# Minibinder mutations against the GAE domain of AP-1 gamma-1

The target is the GAE domain of human AP-1 complex subunit gamma-1.

Target sequence: AGIPSITAYSKNGLKIEFTFERSNTNPSVTVITIQASNSTELDMTDFVFQAAVPKTFQLQLLSPSSSIVPAFNTGTITQVIKVLNPQKQQLRMRIKLTYNHKGSAMQDLAEVNNFP

Starting binder sequence: SLKRKIKMQQTFTLEINGREITMIMFIEIDLDGENGDFNFVNIYIDPGVTPEEVKKFYKEAKRKGLLNPVMAKEFKKFVKFVFDIDGVPDDDD

Co-folded model of the target and the binder:
Amino acid sequence: AGIPSITAYSKNGLKIEFTFERSNTNPSVTVITIQASNSTELDMTDFVFQAAVPKTFQLQLLSPSSSIVPAFNTGTITQVIKVLNPQKQQLRMRIKLTYNHKGSAMQDLAEVNNFP
Amino acid sequence: SLKRKIKMQQTFTLEINGREITMIMFIEIDLDGENGDFNFVNIYIDPGVTPEEVKKFYKEAKRKGLLNPVMAKEFKKFVKFVFDIDGVPDDDD
């Protein structure tokens, strides 16, 4: 049995889910894979996911699979985030999402507070 | 009155160990301290870049004068951190 996934963000047709894995090489590291999907009728382009964690944590982000979140839930962006949590504290994260959609630049800042 | 933030984005491409490596740095730091612990400091690396290659990348970027003081501070922290994340000893040189 694994760690349950969460929906980290769901607004305006953009949905981001987190899945979790334990690190094989460092037990203080949680490996998060994000998946971003788009239920609207137009692609979201130039998509960037940014994250912040409290100072007792550290982040490493790997490059995403793409910068386009295709319309109609026809595909996803995936991106791996590694979180070092040596004090084994409850994870807290703020995320910043930027993308172009329907000819407009979109930006949102959200808190993720449903970590397992 | 208005919140003041340092906001930077920089893409670096350097030849390390005979191949091109690209790293992207996003920094957004709240100068007024209103965000508390939650400054955005994100450095993106491609899968397969090793901690030793990150270290060499930093040293080369610094040697070439590519890093302003804010970037250099955060990149230096990131170098030390990548060894901890991957569980690989840093032989620190």
């Amino acid at each position: 049995a694994g760690i349950p996934s969460i929906t980290a963000y769901s607004k305006n047709g953009l949905k981001i889910e987190f899945t979790f894995e334990r690190s094989n090489t460092n037990p203080s590291v949680t490996v998060i894979t994000i998946q971003a999907s788009n239920s609207t009728e137009l692609d979201m382009t130039d998509f960037v996911f940014q994250a912040a964690v409290p100072k007792t944590f550290q982040l490493q982000l790997l490059s995403p699979s793409s910068s386009i979140v295709p319309a109609f839930n026809t595909g996803t962006i995936t991106q791996v985030i590694k979180v070092l949590n040596p004090q084994k504290q409850q994870l807290r994260m703020r995320i910043k999402l930027t993308y172009n959609h329907k000819g407009s630049a979109m930006q949102d800042l959200a808190e993720v507070n449903n970590f397992p | 009155s208005l919140k003041r933030k340092i906001k930077m984005q920089q893409t670096f491409t350097l030849e390390i160990n005979g191949r091109e490596i690209t790293m992207i740095m996003f920094i957004e730091i709240d100068l007024d301290g209103e965000n508390g612990d939650f400054n955005f400091v994100n450095i993106y690396i491609d899968p397969g870049v090793t901690p030793e290659e990150v270290k060499k990348f930093y040293k080369e970027a610094k040697r070439k004068g590519l890093l302003n003081p804010v970037m250099a501070k955060e990149f230096k922290k990131f170098v030390k951190f990548v060894f901890d994340i991957d569980g690989v000893p840093d032989d620190d040189d």

All structures and binding effects here are computed rather than measured, so experiments could tell a different story.

## Asn35Asp

Asn35Asp, in a binder loop, is expected to leave affinity about where it is in the starting design, our first parent. Asn35 has no steady partner, whereas Asp35 makes a backbone-to-backbone hydrogen bond with target Lys55. Nearby loop residues also gain contacts, but binder Glu28 loses its salt bridge to target Lys96, and binder Phe40 loses some packing. These changes may cancel, and the parent stays.

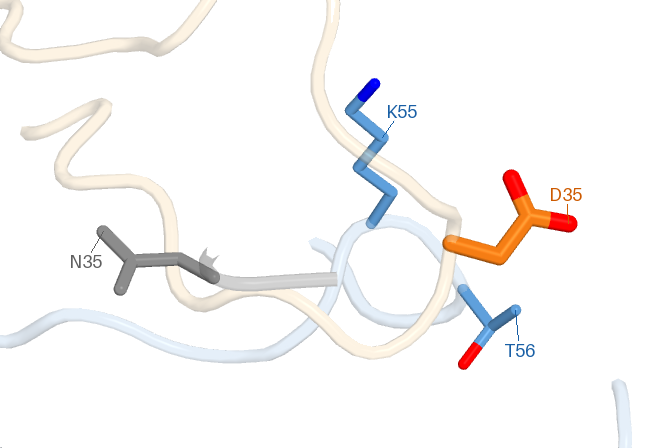
Asn35Asp with the old binder overlaid on the new pose, showing the old side chain in gray, the new one in orange, and target Lys55 and Thr56 in blue. The close-ups each come from a single predicted structure, whose polar contacts are dashed; the text goes by what most predictions agree on, which may be fewer bonds.

## Asn42Asp

Asn42Asp, in the binder's third strand, is expected to reduce affinity sharply. Asn42 hydrogen-bonds to the backbone of target Ala51 and rests against target Leu61, while the mutant cannot be placed reliably on the target. Aspartate has nearly the same shape but lacks the amide's hydrogen-bond donor and adds a charge, either of which could be costly so close to the target backbone. Asn42 stays.

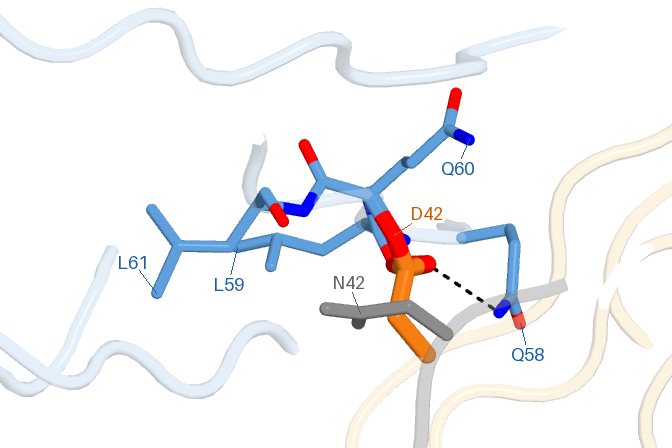
Asn42Asp, with the old binder overlaid on the new pose, near target Gln58, Leu59, Gln60 and Leu61.

## Phe38Met

The loop mutation Phe38Met is expected to enhance affinity. Both side chains lie against the same target residues, Ala52 to Pro54 and Arg92 to Arg94, so the contacts alone don't explain the gain. Flexible methionine may follow this surface more closely than a rigid ring can. This mutant becomes the parent.

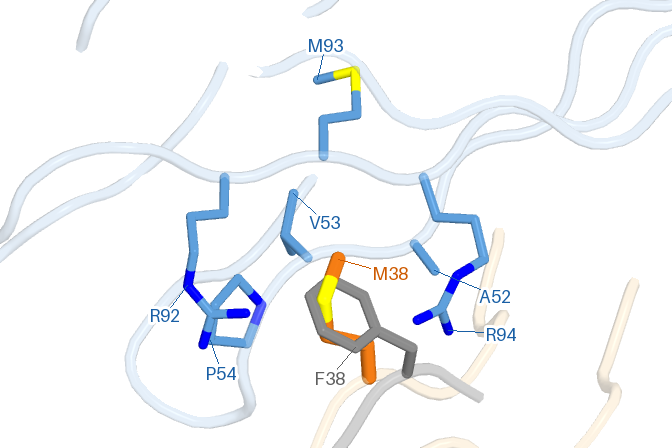
Phe38Met among target Ala52, Val53, Pro54, Arg92, Met93 and Arg94.

## Asn42Lys/Asp84Thr

A large reduction in affinity is predicted for Asn42Lys/Asp84Thr, which alters the binder's third strand and second helix. In the parent, Asn42 bonds to target Ala51 and the Asp84 backbone bonds to target Asn26. The mutant yields no trustworthy binding arrangement. Given Asn42Asp, losing the compact, neutral amide is the likelier cause, though the pair doesn't isolate it. Neither mutation is kept.

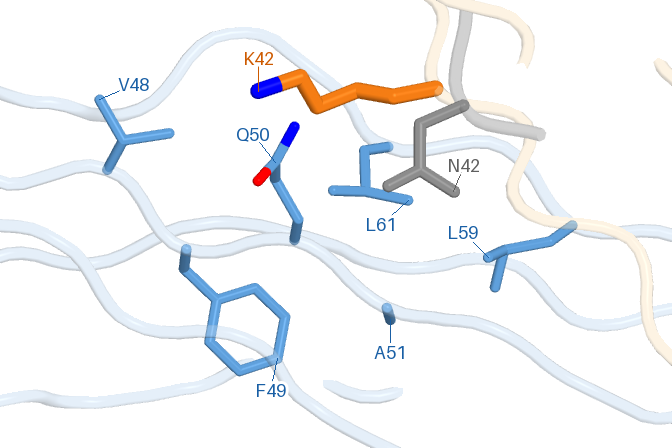
Asn42Lys near target Val48 to Ala51, Leu59 and Leu61.

## Asp46Pro

With Asp46Pro, just past the binder's third strand, predicted affinity is enhanced. Asp46 hydrogen-bonds to target Ser63, which proline only grazes. Binder Asn42 gains contact with target Gln50, while binder Asp37 and Ile45 lose contacts with target Lys55 and Leu62, respectively. That exchange offers no clear explanation, but proline may help by stiffening the loop or removing a charge. Pro46 is carried forward.

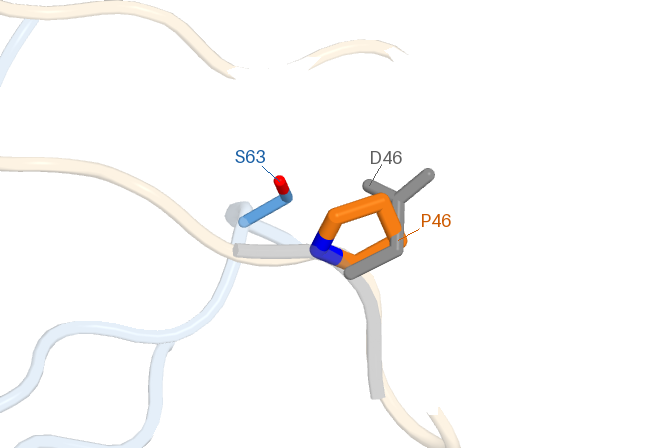
Asp46Pro beside target Ser63.

## Phe81Met

Phe81Met, in the binder's second helix, is expected to enhance affinity slightly. In this parent Phe81 reaches only target Gln58, whereas methionine lies along Gln58, Leu59 and Gln60. A flexible hydrophobic chain plausibly fits this target strand better. Elsewhere, binder Asp37 gains a hydrogen bond to the backbone of target Lys55, and binder Tyr44 meets target Gln79. Met81 joins the parent.

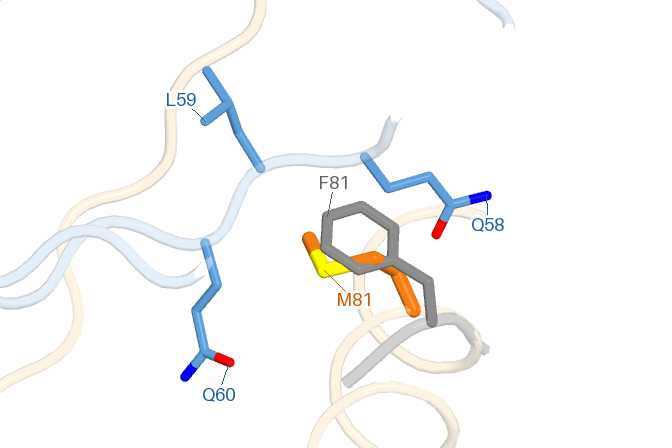
Phe81Met alongside target Gln58, Leu59 and Gln60.

## Ile85Val

Little change in affinity is expected from Ile85Val, in the same helix. Isoleucine touches target Val29, Gln60, Lys82 and Leu84, and the shorter valine keeps only Val29 and Lys82. Binder Ile45 meanwhile gains contacts with target Leu62 and Ser63, which may compensate. The parent keeps Ile85.

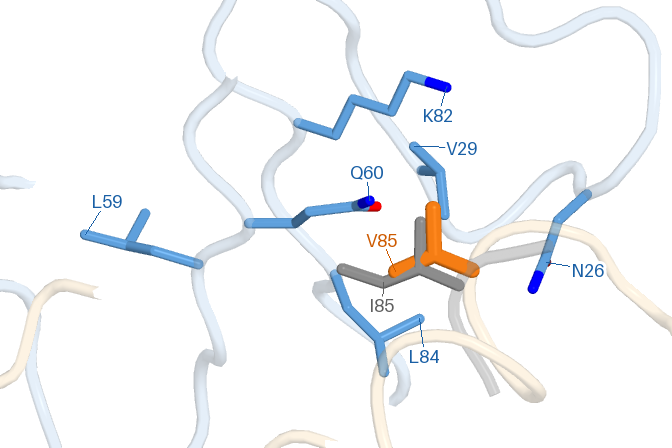
Ile85Val with target Asn26, Val29, Leu59, Gln60, Lys82 and Leu84.

## Glu34Asp

Glu34Asp leaves predicted affinity essentially unchanged. Neither residue at this binder loop position holds a steady contact with the target, and the negative charge is preserved. Nearby, binder Asp37 trades its bond to the backbone of target Lys55 for a salt bridge with that residue, with no evident benefit. The mutation is dropped.

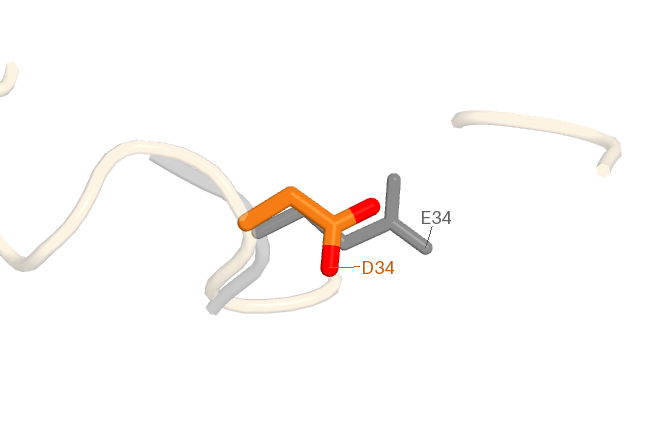
Glu34Asp, with no target residue close enough to draw.

## Ile45Thr

Ile45Thr, in the binder's third strand, is expected to enhance affinity. Both residues pair through their backbones with target Leu61 and Ser63, but threonine gives up isoleucine's contact with target Gln60. No new contact accounts for the gain. One reading is that a smaller side chain sits more comfortably here while retaining the beta-branching that favors a strand. Thr45 is adopted.

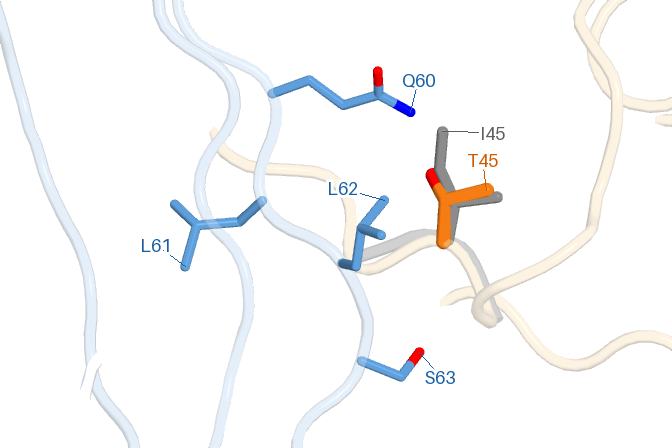
Ile45Thr next to target Gln60, Leu61, Leu62 and Ser63.

## Asp86His

For Asp86His, in the binder's second helix, expected affinity is about the same as the parent's. The salt bridge to target Lys82 gives way to glancing contacts with target Thr25, Gln60 and Lys82. Either that bridge contributes little, or new contacts from binder Asn35 and Asp37 offset its loss. Asp86 remains.

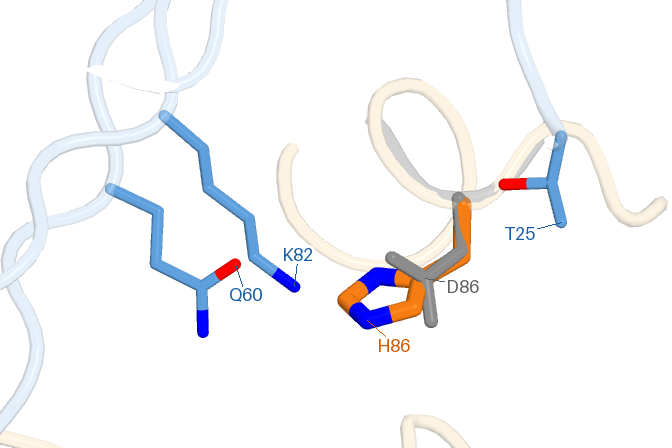
Asp86His near target Thr25, Gln60 and Lys82.

## Thr45Val

Thr45Val is predicted to have little effect on affinity. Valine preserves the backbone hydrogen bonds to target Leu61 and Ser63. It resembles threonine in shape but has a methyl in place of the hydroxyl, which suggests that compact size matters more than polarity at this strand position. The parent retains Thr45.

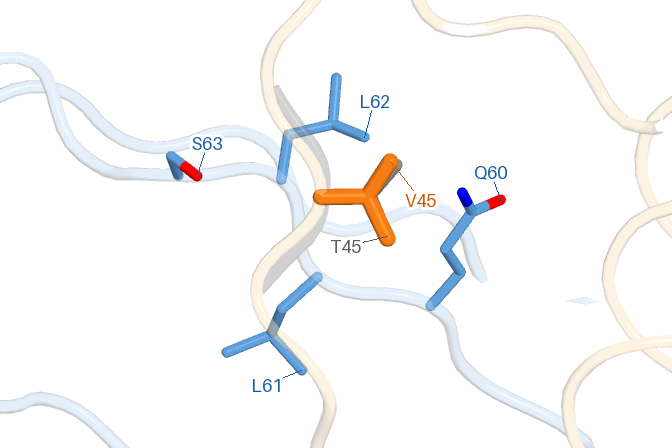
Thr45Val beside target Gln60, Leu61, Leu62 and Ser63.

## Glu34Asp in the Thr45 parent

In the parent that now carries Thr45, Glu34Asp is again expected to be neutral for affinity. Neither side chain engages the target steadily, and contacts elsewhere hold. Shortening an acid that has no partner appears to make little difference, so Glu34 stays.

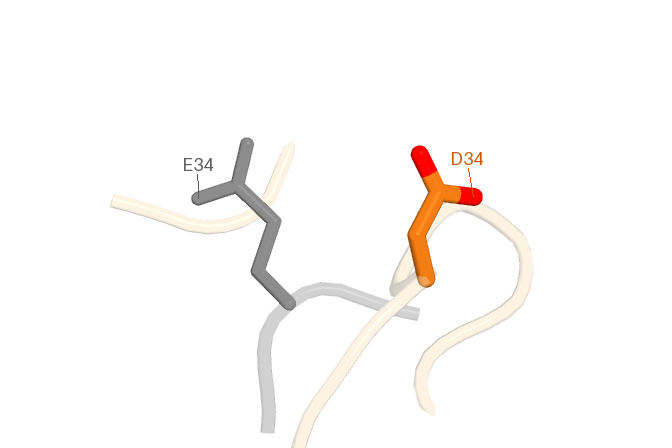
Glu34Asp with the old binder overlaid on the new pose and no target residue near enough to show.

## Asp84Lys

The charge reversal Asp84Lys, in the binder's second helix, hardly shifts predicted affinity. The hydrogen bond to target Asn26 comes from the binder backbone and survives the swap. Lysine also leans against target Leu84, but binder Ile85 loses its own contact with that residue, so the packing may simply change hands. The mutation is not kept.

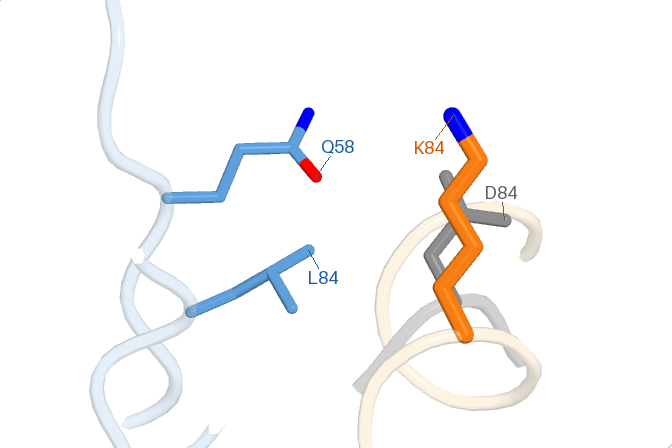
Asp84Lys near target Gln58 and Leu84.

## Asp84Asn

No appreciable affinity change is expected with Asp84Asn. Asparagine keeps the backbone bond to target Asn26 and adds a hydrogen bond to target Gln58, while binder Ile85 again loses target Leu84. Negative, positive and neutral side chains thus fare alike here, adding to the suspicion that position 42 is the trouble in Asn42Lys/Asp84Thr. The parent is unchanged.

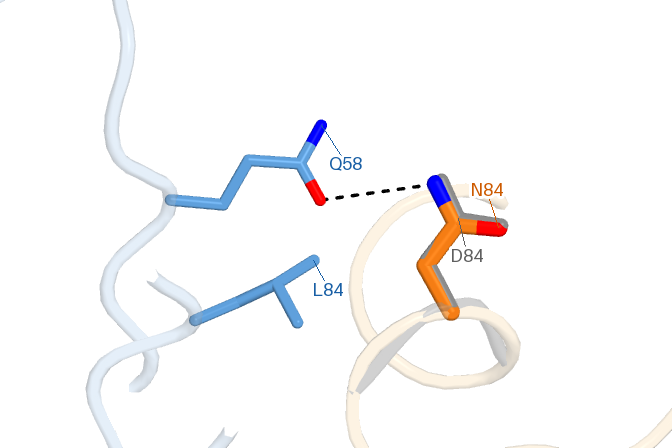
Asp84Asn near target Gln58 and Leu84.

## Phe26Tyr/Thr45Phe

Phe26Tyr/Thr45Phe, in the binder's second and third strands, is expected to reduce affinity greatly. Tyr26 stays against target Gln50 and gains a hydrogen bond to target Lys96, but loses target Val48. Phe45 has a backbone bond to target Ser63 but lacks the parent's backbone pairing with target Leu61 and Ser63. Its binder neighbor Tyr44 also loses target Ser63 and Pro64.

A bulky ring disturbing the strand pairing would fit the preference for threonine or valine over isoleucine, although Tyr26 could share the blame. Both mutations are discarded.

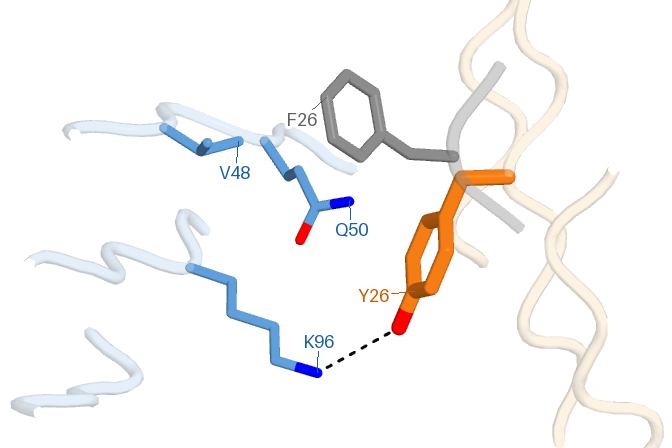
Phe26Tyr with target Val48, Gln50 and Lys96.

## Asp37Gly/Phe78His

A slight enhancement of affinity is expected from Asp37Gly/Phe78His. In the binder loop, Gly37 only brushes target Val53 and Lys55, as Asp37 does in the parent. In the second helix, His78 touches target Gln60 more lightly than phenylalanine does. Binder Thr45 gains a backbone bond to target Ser63 and loses its pairing with target Leu61. These contacts don't explain the gain, and neither mutation can be credited alone. Both enter the parent.

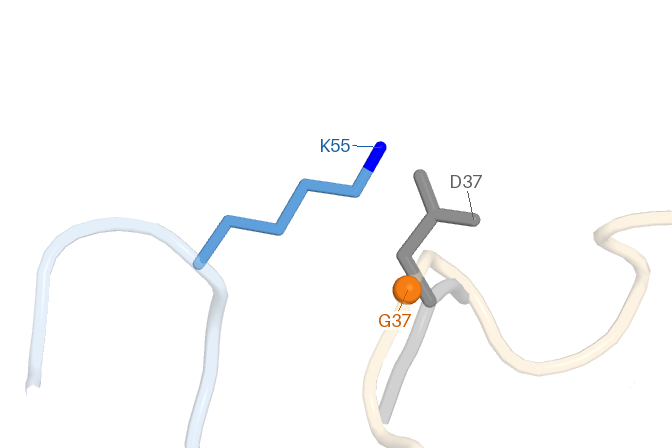
Asp37Gly beside target Lys55.

## Tyr44Asp

Tyr44Asp, in the binder's third strand, is expected to reduce affinity slightly. Tyrosine hydrogen-bonds to target Gln79 and the backbone of target Phe49, and lies against target Leu61, Ser63, Pro64 and Gln79. Aspartate retains only Leu61, probably because it is too short to span this patch. The penalty is modest for so much lost contact, but Tyr44 stays.

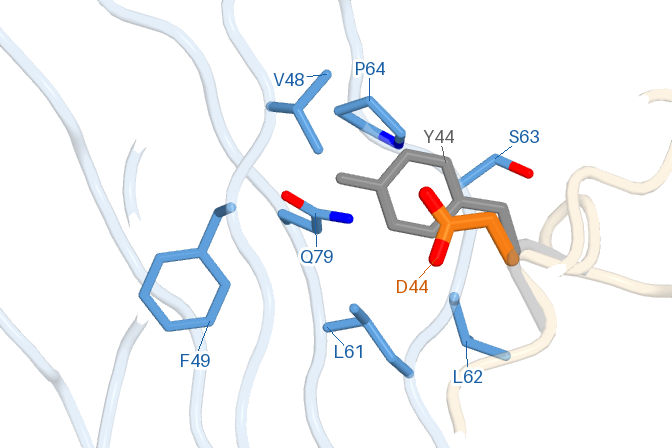
Tyr44Asp among target Val48, Phe49, Leu61 to Pro64 and Gln79.

## Asn35Lys

Predicted affinity holds roughly steady with the loop mutation Asn35Lys. Asn35 skims target Arg94, while Lys35 hydrogen-bonds to it through the binder backbone. Binder Thr45 regains its pairing with target Leu61, but binder Met38 loses target Met93, and binder Tyr44 loses its hydrogen bond to target Gln79. As with Asn35Asp, gains and losses seem to balance, and the parent stands.

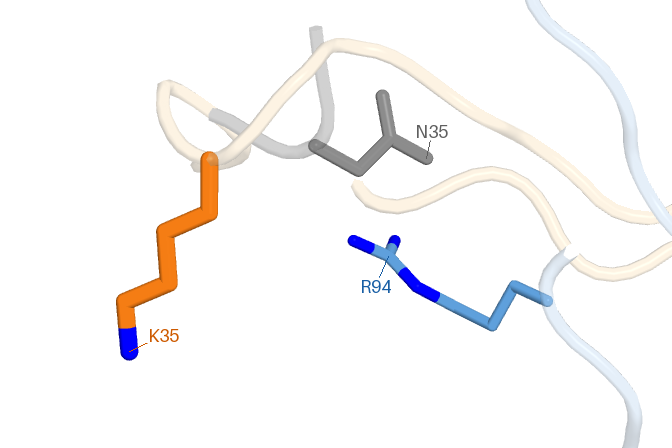
Asn35Lys next to target Arg94.

## Phe38Met/Asp46Pro/Phe81Met/Ile45Thr/Asp37Gly/Phe78His

The best-ranked design in the series carries these six mutations. Together they are expected to enhance affinity greatly over the starting binder, and the interface is modelled with confidence.

Final binder sequence: SLKRKIKMQQTFTLEINGREITMIMFIEIDLDGENGGMNFVNIYTPPGVTPEEVKKFYKEAKRKGLLNPVMAKEFKKHVKMVFDIDGVPDDDD

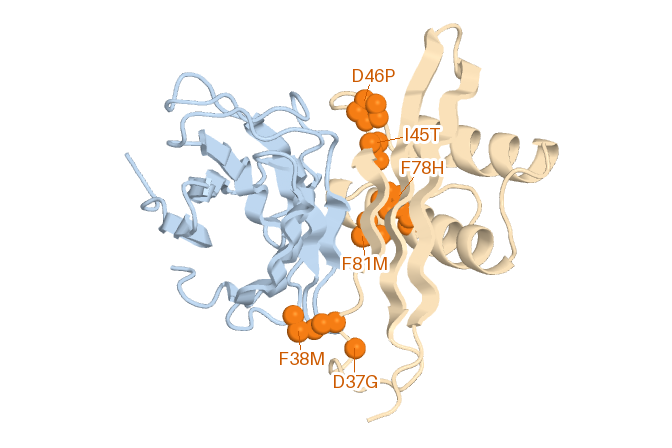
The final complex, with the target in pale blue, the binder in pale orange, and side chains that differ from the start as orange spheres.

## What this target wants from a binder

The predictions favor an interface built around the binder's third strand. Binder Phe40, never varied here, covers target Gln50 to Ala52, Arg94 to Lys96 and Leu109. Binder position 42 favors asparagine, whose neutral amide bonds to the backbone of target Ala51, and position 44 mildly prefers tyrosine's reach to a short acid. At position 45, a small beta-branched residue, threonine or valine, suits the backbone pairing around target Ser63, and proline is preferred over aspartate just after it.

Away from that strand, methionine is favored over phenylalanine at binder position 38, against target Ala52 to Pro54, Met93 and Arg94. The same holds more weakly at position 81, along target Gln58 to Gln60. An aliphatic residue at binder position 85 covers target Val29 and Lys82. Binder Gly37 and His78 are supported only as a pair, and only slightly.

The predictions argue against a charge at binder position 42 and, less certainly, against a bulky ring at 45, tried only alongside Tyr26. The single mutations at binder positions 34, 35, 84 and 86 make little difference, even when they change the charge or add a hydrogen bond. Side-chain fit around the central strand appears to matter more for predicted affinity than extra polar contacts at the edges.